The target is the SMC-Scp complex subunit ScpB from Streptomyces.

Target sequence: MGCDEVLALLREREAACRREAERLRGEAERIAGLLVVCEQELARVATACQVVGELPAAHGEAGSGRGRLPAPRAEVSGTVGSQAAEGSGEFTGRMLGVLAAYAGPVRCRQVVEGLGLEAVPREVERVRHQLKKAAAAGRVVQTPGGLFTLARGGAAARG

Starting minibinder, 90 residues: NIFKEDKKEIKRQKKEMKKVYEYAVMHGGDNLYQLVMDWFQLAKEELELIELIKKDPENRKKLLLLYENVRLSRRSTYTILKLIYAAAMQ

Predicted starting complex, target first:
């Protein structure tokens, strides 16, 4: 077998290996994409399981516990009339005070009610936004069940 | 026109999901709210992929794969939310 014949065979094998490597890289990229989709779906299912577990019917608690407490231990004495010129920091402070008045983690609607605001979707969305912002700042904790409470030491929490 | 029935399904489910959204905002915890928002996001992405598939025949096979995955996720999320909503209304 001559050197030219050996080189021709080696060049052909090199080309075949390059094609296979390109194919394998493409397949790996496709599989990685599918894995991301699958992981997102698993996360969604896990969240759904938590939602089912937090439903009042799932706990056997008919019409209690999750609603407004029948009289917060500390009265809502911090709500001294409506202050229409409430700034963002003042609103946050009132919101944290409302959280402190509840014995445990609560829903956004309960915070709206504690603030003396009308329990309508717009106000609940406003409070949800502010609670998530406060949670990102470490002042509020969002529980695995999707409820909100003060961070440990959060009643006086400063950054 | 293979997407016409899919678009009709999305529109029909959206009417139902708006009711679930209102419940989630007013009575649900944040986890339920995020599942509902996921449904709306998946529906949006599905419709966007449908348009991309029409405009980009060179990438059609890859875009169809993504579309099918998003569509399955949207339909699964819808089923999950319907079950949750039914349980919550009981």
């Amino acid at each position: 077998m001559g050197c030219d014949e050996v080189l021709a065979l080696l060049r052909e094998r090199e080309a075949a290996c390059r094609r296979e490597a390109e194919r394998l890289r493409g397949e790996a990229e496709r599989i990685a994409g599918l894995l991301v989709v699958c992981e997102q779906e698993l996360a969604r299912v896990a969240t759904a399981c938590q939602v089912v577990g937090e439903l009042p019917a799932a706990h056997g608690e008919a019409g209690s516990g999750r609603g407004r407490l029948p009289a917060p231990r500390a009265e809502v004495s911090g709500t001294v009339g409506s202050q229409a010129a409430e700034g963002s920091g003042e609103f946050t402070g009132r919101m944290l005070g409302v959280l402190a008045a509840y014995a445990g983690p609560v829903r956004c609607r309960q915070v709206v009610e504690g603030l003396g605001l009308e329990a309508v979707p717009r106000e609940v969305e406003r409070v949800r936004h502010q609670l998530k912002k406060a949670a990102a700042a470490g002042r509020v904790v969002q529980t695995p069940g999707g409820l909100f409470t003060l961070a440990r030491g959060g009643a006086a929490a400063r950054g | 026109n293979i997407f016409k029935e899919d678009k009709k399904e999305i529109k029909r489910q959206k009417k139902e999901m708006k009711k679930v959204y209102e419940y989630a905002v007013m009575h649900g915890g944040d986890n339920l709210y995020q599942l509902v928002m996921d449904w709306f996001q998946l529906a949006k992405e599905e419709l966007e992929l449908i348009e991309l598939i029409k405009k980009d025949p060179e990438n059609r096979k890859k875009l169809l794969l993504l579309y099918e995955n998003v569509r399955l996720s949207r339909r699964s999320t819808y089923t999950i939310l319907k079950l949750i909503y039914a349980a919550a209304m009981q």

All structures and binding outcomes described here are computed predictions, not experimental measurements.

## Variant 1: H27D

With H27D in place, the binder is predicted to outperform the starting design. His27, in the binder's first helix, makes a backbone hydrogen bond to the target's Arg107 and a hydrogen bond to its Arg109. Aspartate keeps the first and turns the second into a salt bridge. A negative charge probably suits this arginine-rich spot better than a mostly neutral histidine does. The variant becomes the incumbent, the best design so far and the base for further substitutions.

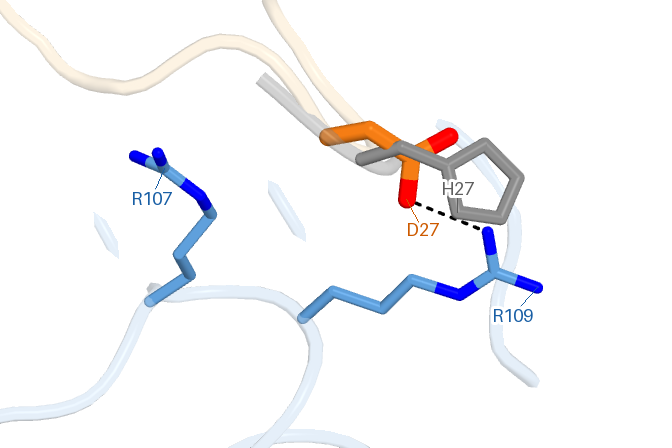
H27D beside target Arg107 and Arg109, with the old side chain in gray, the new one in orange and the target's residues in blue. In every panel, a dashed line is a polar contact in that particular model; the description keeps to bonds found in a majority of the models.

## Variant 2: D30Q/D38S

The predicted consequence of D30Q/D38S for complex formation is a large loss. Both aspartates sit in the binder's second helix. Asp30 forms salt bridges with target Arg128 and Lys132 and a hydrogen bond with target Gln142, while Asp38 pairs with target Arg44.

The variant cannot be placed reliably on the target, so its contacts are unknown. Glutamine and serine are polar but uncharged, which makes the loss of salt bridges a likely cause, though the two substitutions cannot be separated. The incumbent stays.

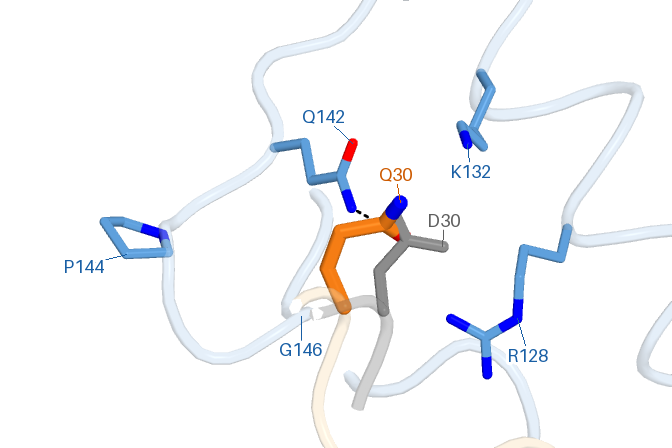
The D30Q site, with target residues including Arg128, Lys132 and Gln142.

## Variant 3: D27K/L35S

With D27K/L35S in place, computed binding falls sharply. In the incumbent, binder Asp27 pairs with target Arg109, and Leu35 in the second helix rests against target Arg44, Thr47 and Ala48. Again, no trustworthy bound arrangement emerges. Lysine would bring a positive charge up to the arginines, and serine would remove most of leucine's nonpolar surface. Either could account for the result, and neither is kept.

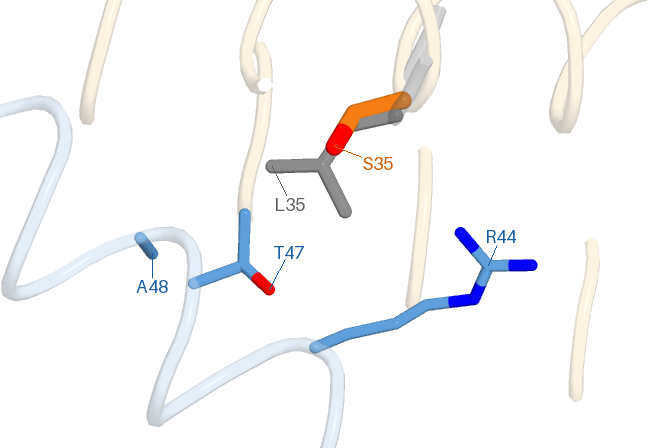
The L35S site, with target Arg44, Thr47 and Ala48.

## Variant 4: G29S/L66K

Modelling suggests that G29S/L66K enhances recognition of the target. Gly29, in the loop between the binder's first two helices, only grazes target Arg107 and Arg128. Serine hydrogen-bonds to the backbone of target Gly145 and lies against Gly146. Next door, binder Asp30 gains a backbone-to-backbone hydrogen bond with that same Gly146, although binder Leu35 loses touch with target Ala48.

Position 66, in the binder's third helix, makes no lasting contact as either leucine or lysine. The contacts therefore point to the serine, but this pair alone cannot establish that. Both substitutions are carried forward.

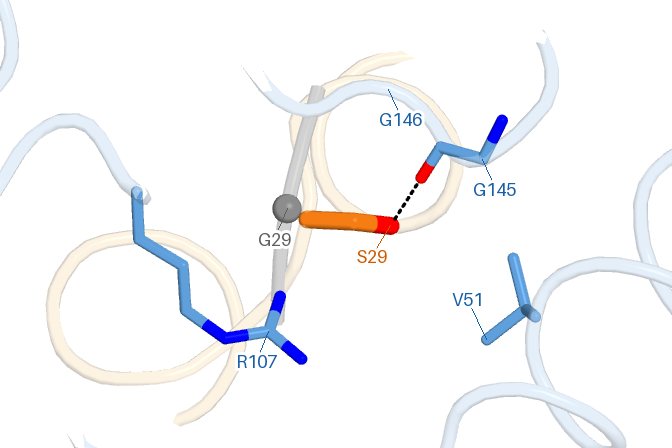
G29S, with target Val51, Arg107, Gly145 and Gly146.

## Variant 5: L35P/I80E

Against the incumbent, the L35P/I80E variant loses heavily on predicted affinity. Binder Leu35 contacts target Arg44 and Thr47, while Ile80, from the binder's third helix, meets target Arg44 and Val45. The variant has no dependable docked structure to inspect. Proline tends to disrupt a helix, and glutamate would put a charge where isoleucine offered nonpolar packing, so both are plausible causes. The pair is dropped.

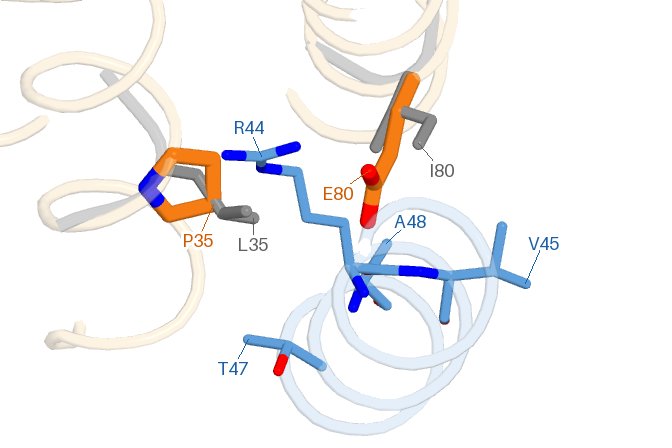
L35P/I80E laid onto the earlier design's pose, with target Arg44, Val45, Thr47 and Ala48.

## Variant 6: S29K/I84L

With S29K/I84L, the binder is expected to bind the target less well. Lysine at binder position 29 gives up serine's hold on target Gly145 and Gly146 and merely brushes Glu54 and Arg128. Binder Asp30 also loses its backbone bond and packing with target Gly146. New hydrogen bonds elsewhere, such as binder Asn31 to target Glu54, apparently do not compensate.

In the binder's third helix, Leu84 touches target Ala48 and Val51 just as isoleucine does, so the loop change looks the likelier cause. The incumbent stands.

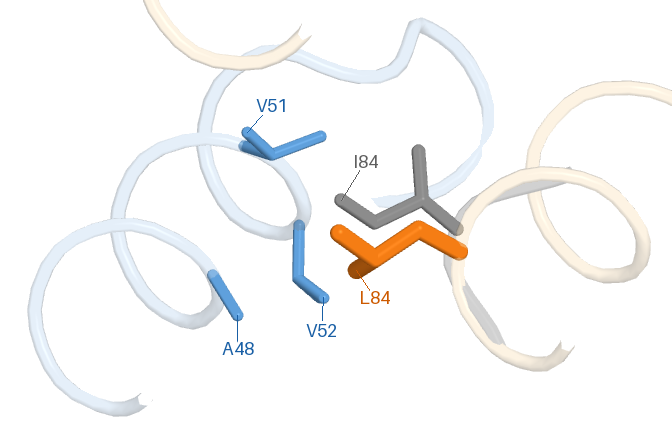
I84L, with target Ala48, Val51 and Val52.

## Variant 7: D27E/D38E

Carrying D27E/D38E, the binder is predicted to underperform the incumbent. Both substitutions preserve the charge, and both salt bridges survive: binder Glu27 with target Arg109, and binder Glu38 with target Arg44.

The losses appear at other positions. Binder Ser29 slips off target Gly146 while gaining a hydrogen bond to Glu54, and binder Asp30 loses its backbone bond to target Gly146 and its contact with Phe148. Glutamate's extra methylene may nudge the loop out of place, though it is unclear which position is responsible. Both aspartates stay.

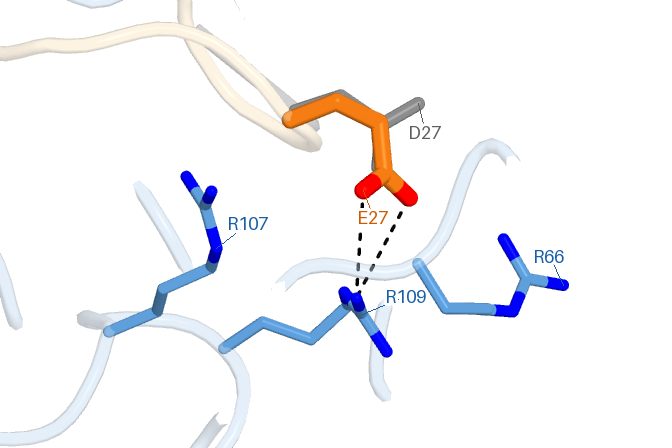
D27E, with target Arg66, Arg107 and Arg109.

## Variant 8: M26V/L65Y

For M26V/L65Y, the computed effect on complex formation is a loss. Met26, in the binder's first helix, stretches across target Arg109, Ala119, Val120, Pro121 and Val124. Valine reaches only Arg109 and Pro121, and the neighbouring binder Val25 also parts from target Val124.

In the third helix, binder Tyr65 leans on target Arg30 as leucine does. The simplest reading is that a short, branched side chain cannot cover methionine's patch, although a cost from the tyrosine is not excluded. Neither substitution is adopted.

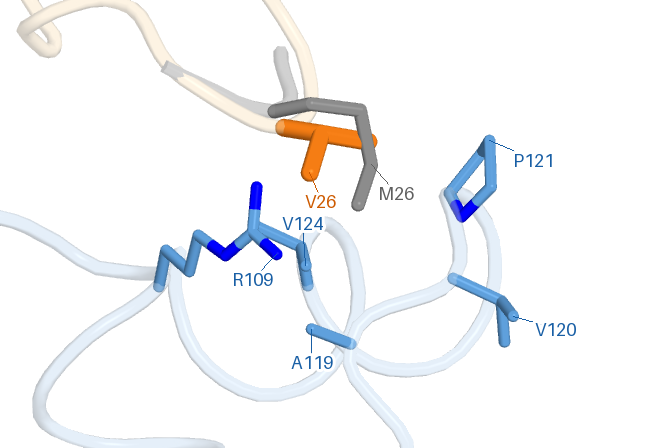
M26V, with target Arg109, Ala119, Val120, Pro121 and Val124.

## Variant 9: M26W/A88Y

With M26W/A88Y in place, predicted binding falls. Tryptophan at binder position 26 retains only target Arg109 from methionine's patch, and binder Val25 loses a backbone hydrogen bond to target Arg128. Near the end of the third helix, binder Tyr88 keeps alanine's contact with target Leu55, while binder Ile84 loses target Val51.

Both a smaller and a larger residue at position 26 shed contacts, which suggests that methionine's slim, flexible shape matters, though neither was tested alone. The incumbent is unchanged.

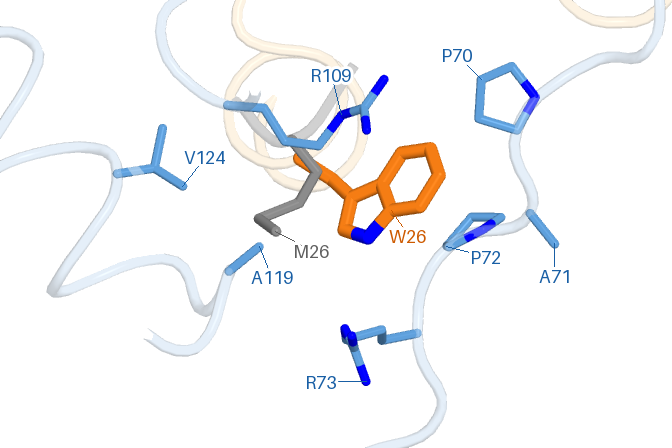
M26W, with target Arg109, Ala119, Val124 and the stretch from Pro70 to Arg73.

## Variant 10: D27E/N69L

The calculations suggest that D27E/N69L leaves recognition of the target about the same. Binder Glu27 keeps the salt bridge to target Arg109 but loses the backbone bond to Arg107. In the third helix, binder Leu69 retains asparagine's contacts with target Gly33 and Val37 and adds Leu34.

A small gain may offset a small loss, or both changes may be nearly neutral. This leaves open how much D27E contributed to the decline in variant 7. The incumbent keeps its place.

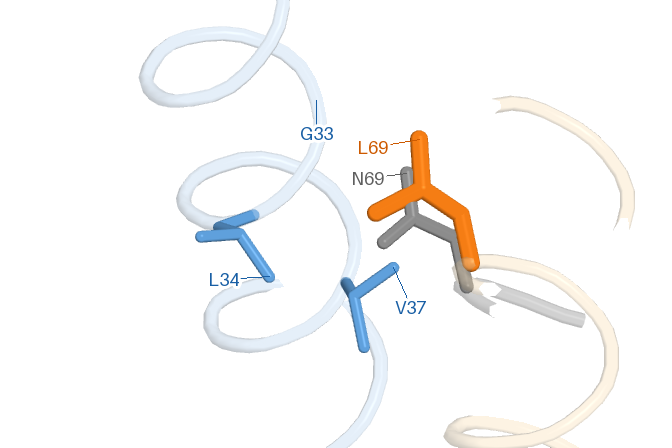
N69L, with target Gly33, Leu34 and Val37.

## Variant 11: D30L/I84M

On modelled affinity, D30L/I84M loses to the incumbent by a wide margin. Binder Asp30 links the target's Arg128 and Lys132 with its Gln142, Gly146 and Phe148. Leucine is similar in size but has no carboxylate, and all that remains is a packing contact with Gln142.

Binder Met84 still touches target Ala48 and Val51 and adds Val52. The loss of the Asp30 network is therefore the more convincing explanation, in line with variant 2. Both substitutions are discarded.

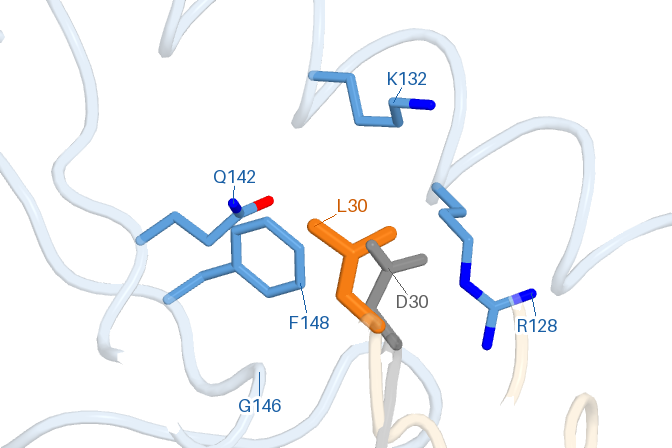
D30L, with target Arg128, Lys132, Gln142, Gly146 and Phe148.

## Variant 12: S29G

With S29G, the binder is expected to hold the target more weakly. Returning to glycine removes the hydrogen bond to target Gly145 and the contact with Gly146, leaving only a glancing touch on Arg107. Binder Asp30 also loses its backbone bond to target Gly146 and its contact with Phe148.

Because binder Lys66 remains, this variant isolates the serine introduced in variant 4 and shows that it contributes to the prediction. It probably both anchors the loop and helps position its neighbour. Ser29 is retained.

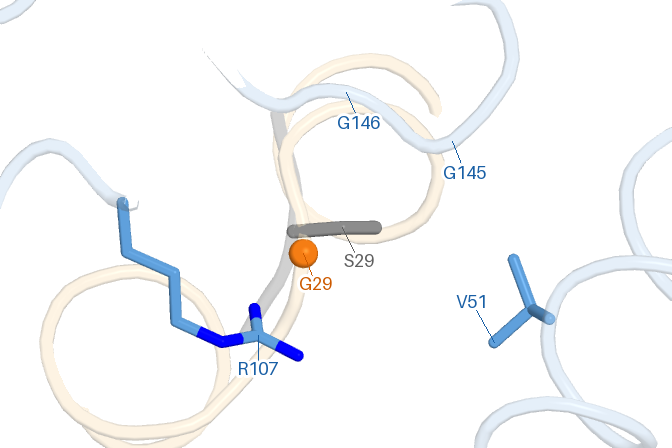
S29G, with target Val51, Arg107, Gly145 and Gly146.

## Variant 13: S29I/A88M

With S29I/A88M in place, the binder is predicted to trail the incumbent. Isoleucine has no hydroxyl to offer target Gly145 and only skims Val51. As with glycine or lysine at position 29, binder Asp30 loses its backbone bond to target Gly146.

Binder Met88 stays against target Leu55, and added contacts, including binder Ala87 with target Val52, do not appear to make up the difference. The loop seems to need a small hydrogen-bonding side chain more than it needs bulk. Neither change is kept.

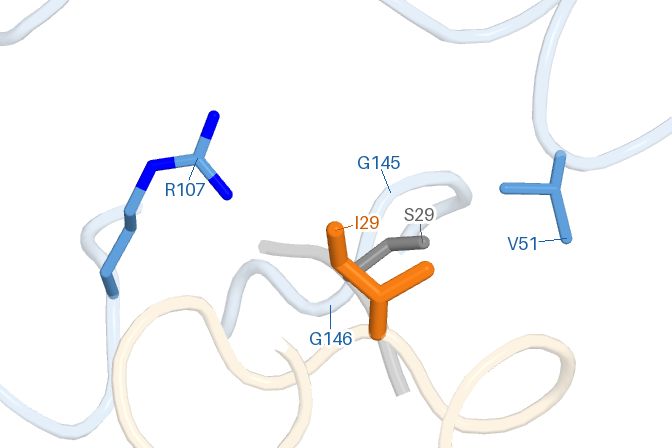
S29I, with target Val51, Arg107, Gly145 and Gly146.

## Variant 14: N31G/L42Y

The predicted consequence of N31G/L42Y for complex formation is a gain. Both positions lie in the binder's second helix. Asn31 touches target Thr47 and Gly146 and hydrogen-bonds to the backbone of Pro144. Glycine trades these for a backbone-to-backbone bond with target Gly145, perhaps because it allows a closer approach.

Binder Leu42 hardly reaches target Arg44, whereas tyrosine hydrogen-bonds to it, as binder Ser76 and Thr77 now do too. The gain comes despite losses that include binder Asp38's salt bridge to that arginine. Either substitution could be responsible, and both enter the new incumbent.

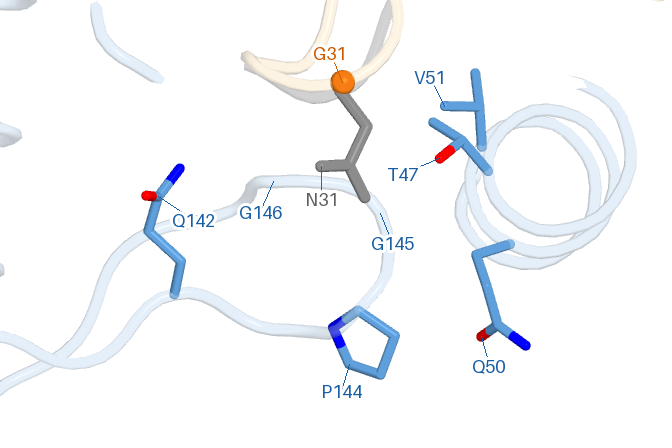
N31G, with target residues including Thr47, Pro144, Gly145 and Gly146.

## Variant 15: Y33L

With Y33L in place, computed binding falls steeply. Tyr33, in the binder's second helix, lies against target Arg128, and so does leucine. Elsewhere, binder Tyr21 loses its hydrogen bond to target Glu125, and binder Met26 and Asp30 lose packing against target Arg109 and Lys132, respectively.

These changes do not fully explain so large a drop. The aromatic ring may brace the surrounding interface in a way leucine cannot. Tyr33 stays.

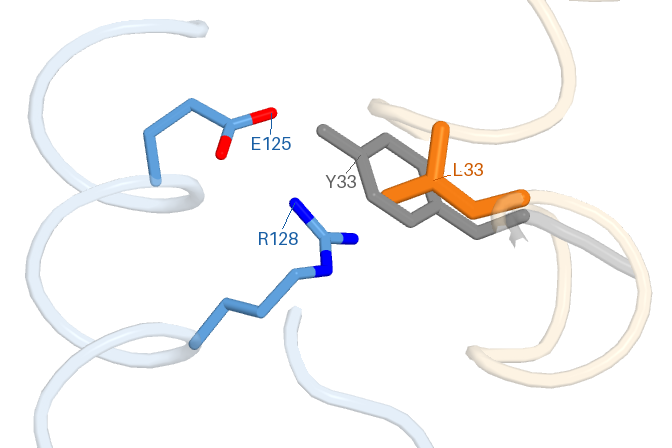
Y33L, with target Glu125 and Arg128.

## The resulting design

The best design overall is variant 14, which carries H27D/G29S/N31G/L42Y/L66K. It is predicted to bind far better than the starting design, and its interface is modelled with confidence.

Final sequence: NIFKEDKKEIKRQKKEMKKVYEYAVMDGSDGLYQLVMDWFQYAKEELELIELIKKDPENRKKLLLKYENVRLSRRSTYTILKLIYAAAMQ

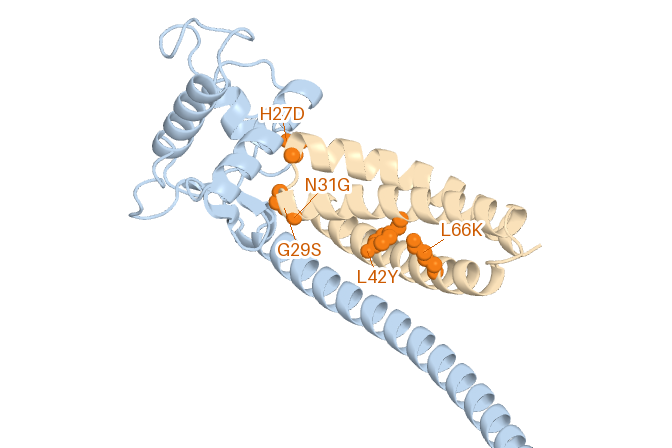
The whole final complex, with the target in pale blue, the binder in pale orange and the side chains that differ from the start as orange spheres.

## What ScpB wants from a binder

The predictions favor acidic side chains facing the target's basic residues: binder Asp27 at target Arg109, and binder Asp30 at target Arg128 and Lys132. Around Asp30, they favor small residues that can hydrogen-bond to the backbone of target Gly145. Ser29 has direct support, while Gly31 was tested only together with Tyr42. Nearby, the binder does best with an aromatic Tyr33 against target Arg128 and a flexible Met26 across the patch around target Pro121.

Along the target helix that bears Arg44, the favored design combines nonpolar packing from binder Leu35, Ile80 and Ile84 with hydrogen bonds to that arginine from binder Tyr42, Ser76 and Thr77.

The clearest things to avoid in the binder are leucine at 33 and glycine at 29, each unfavorable on its own. Paired substitutions also argue, less directly, against removing the charge at 30, reversing it at 27, adding bulk at 29, using valine or tryptophan at 26, and placing serine or proline at 35 or glutamate at 80.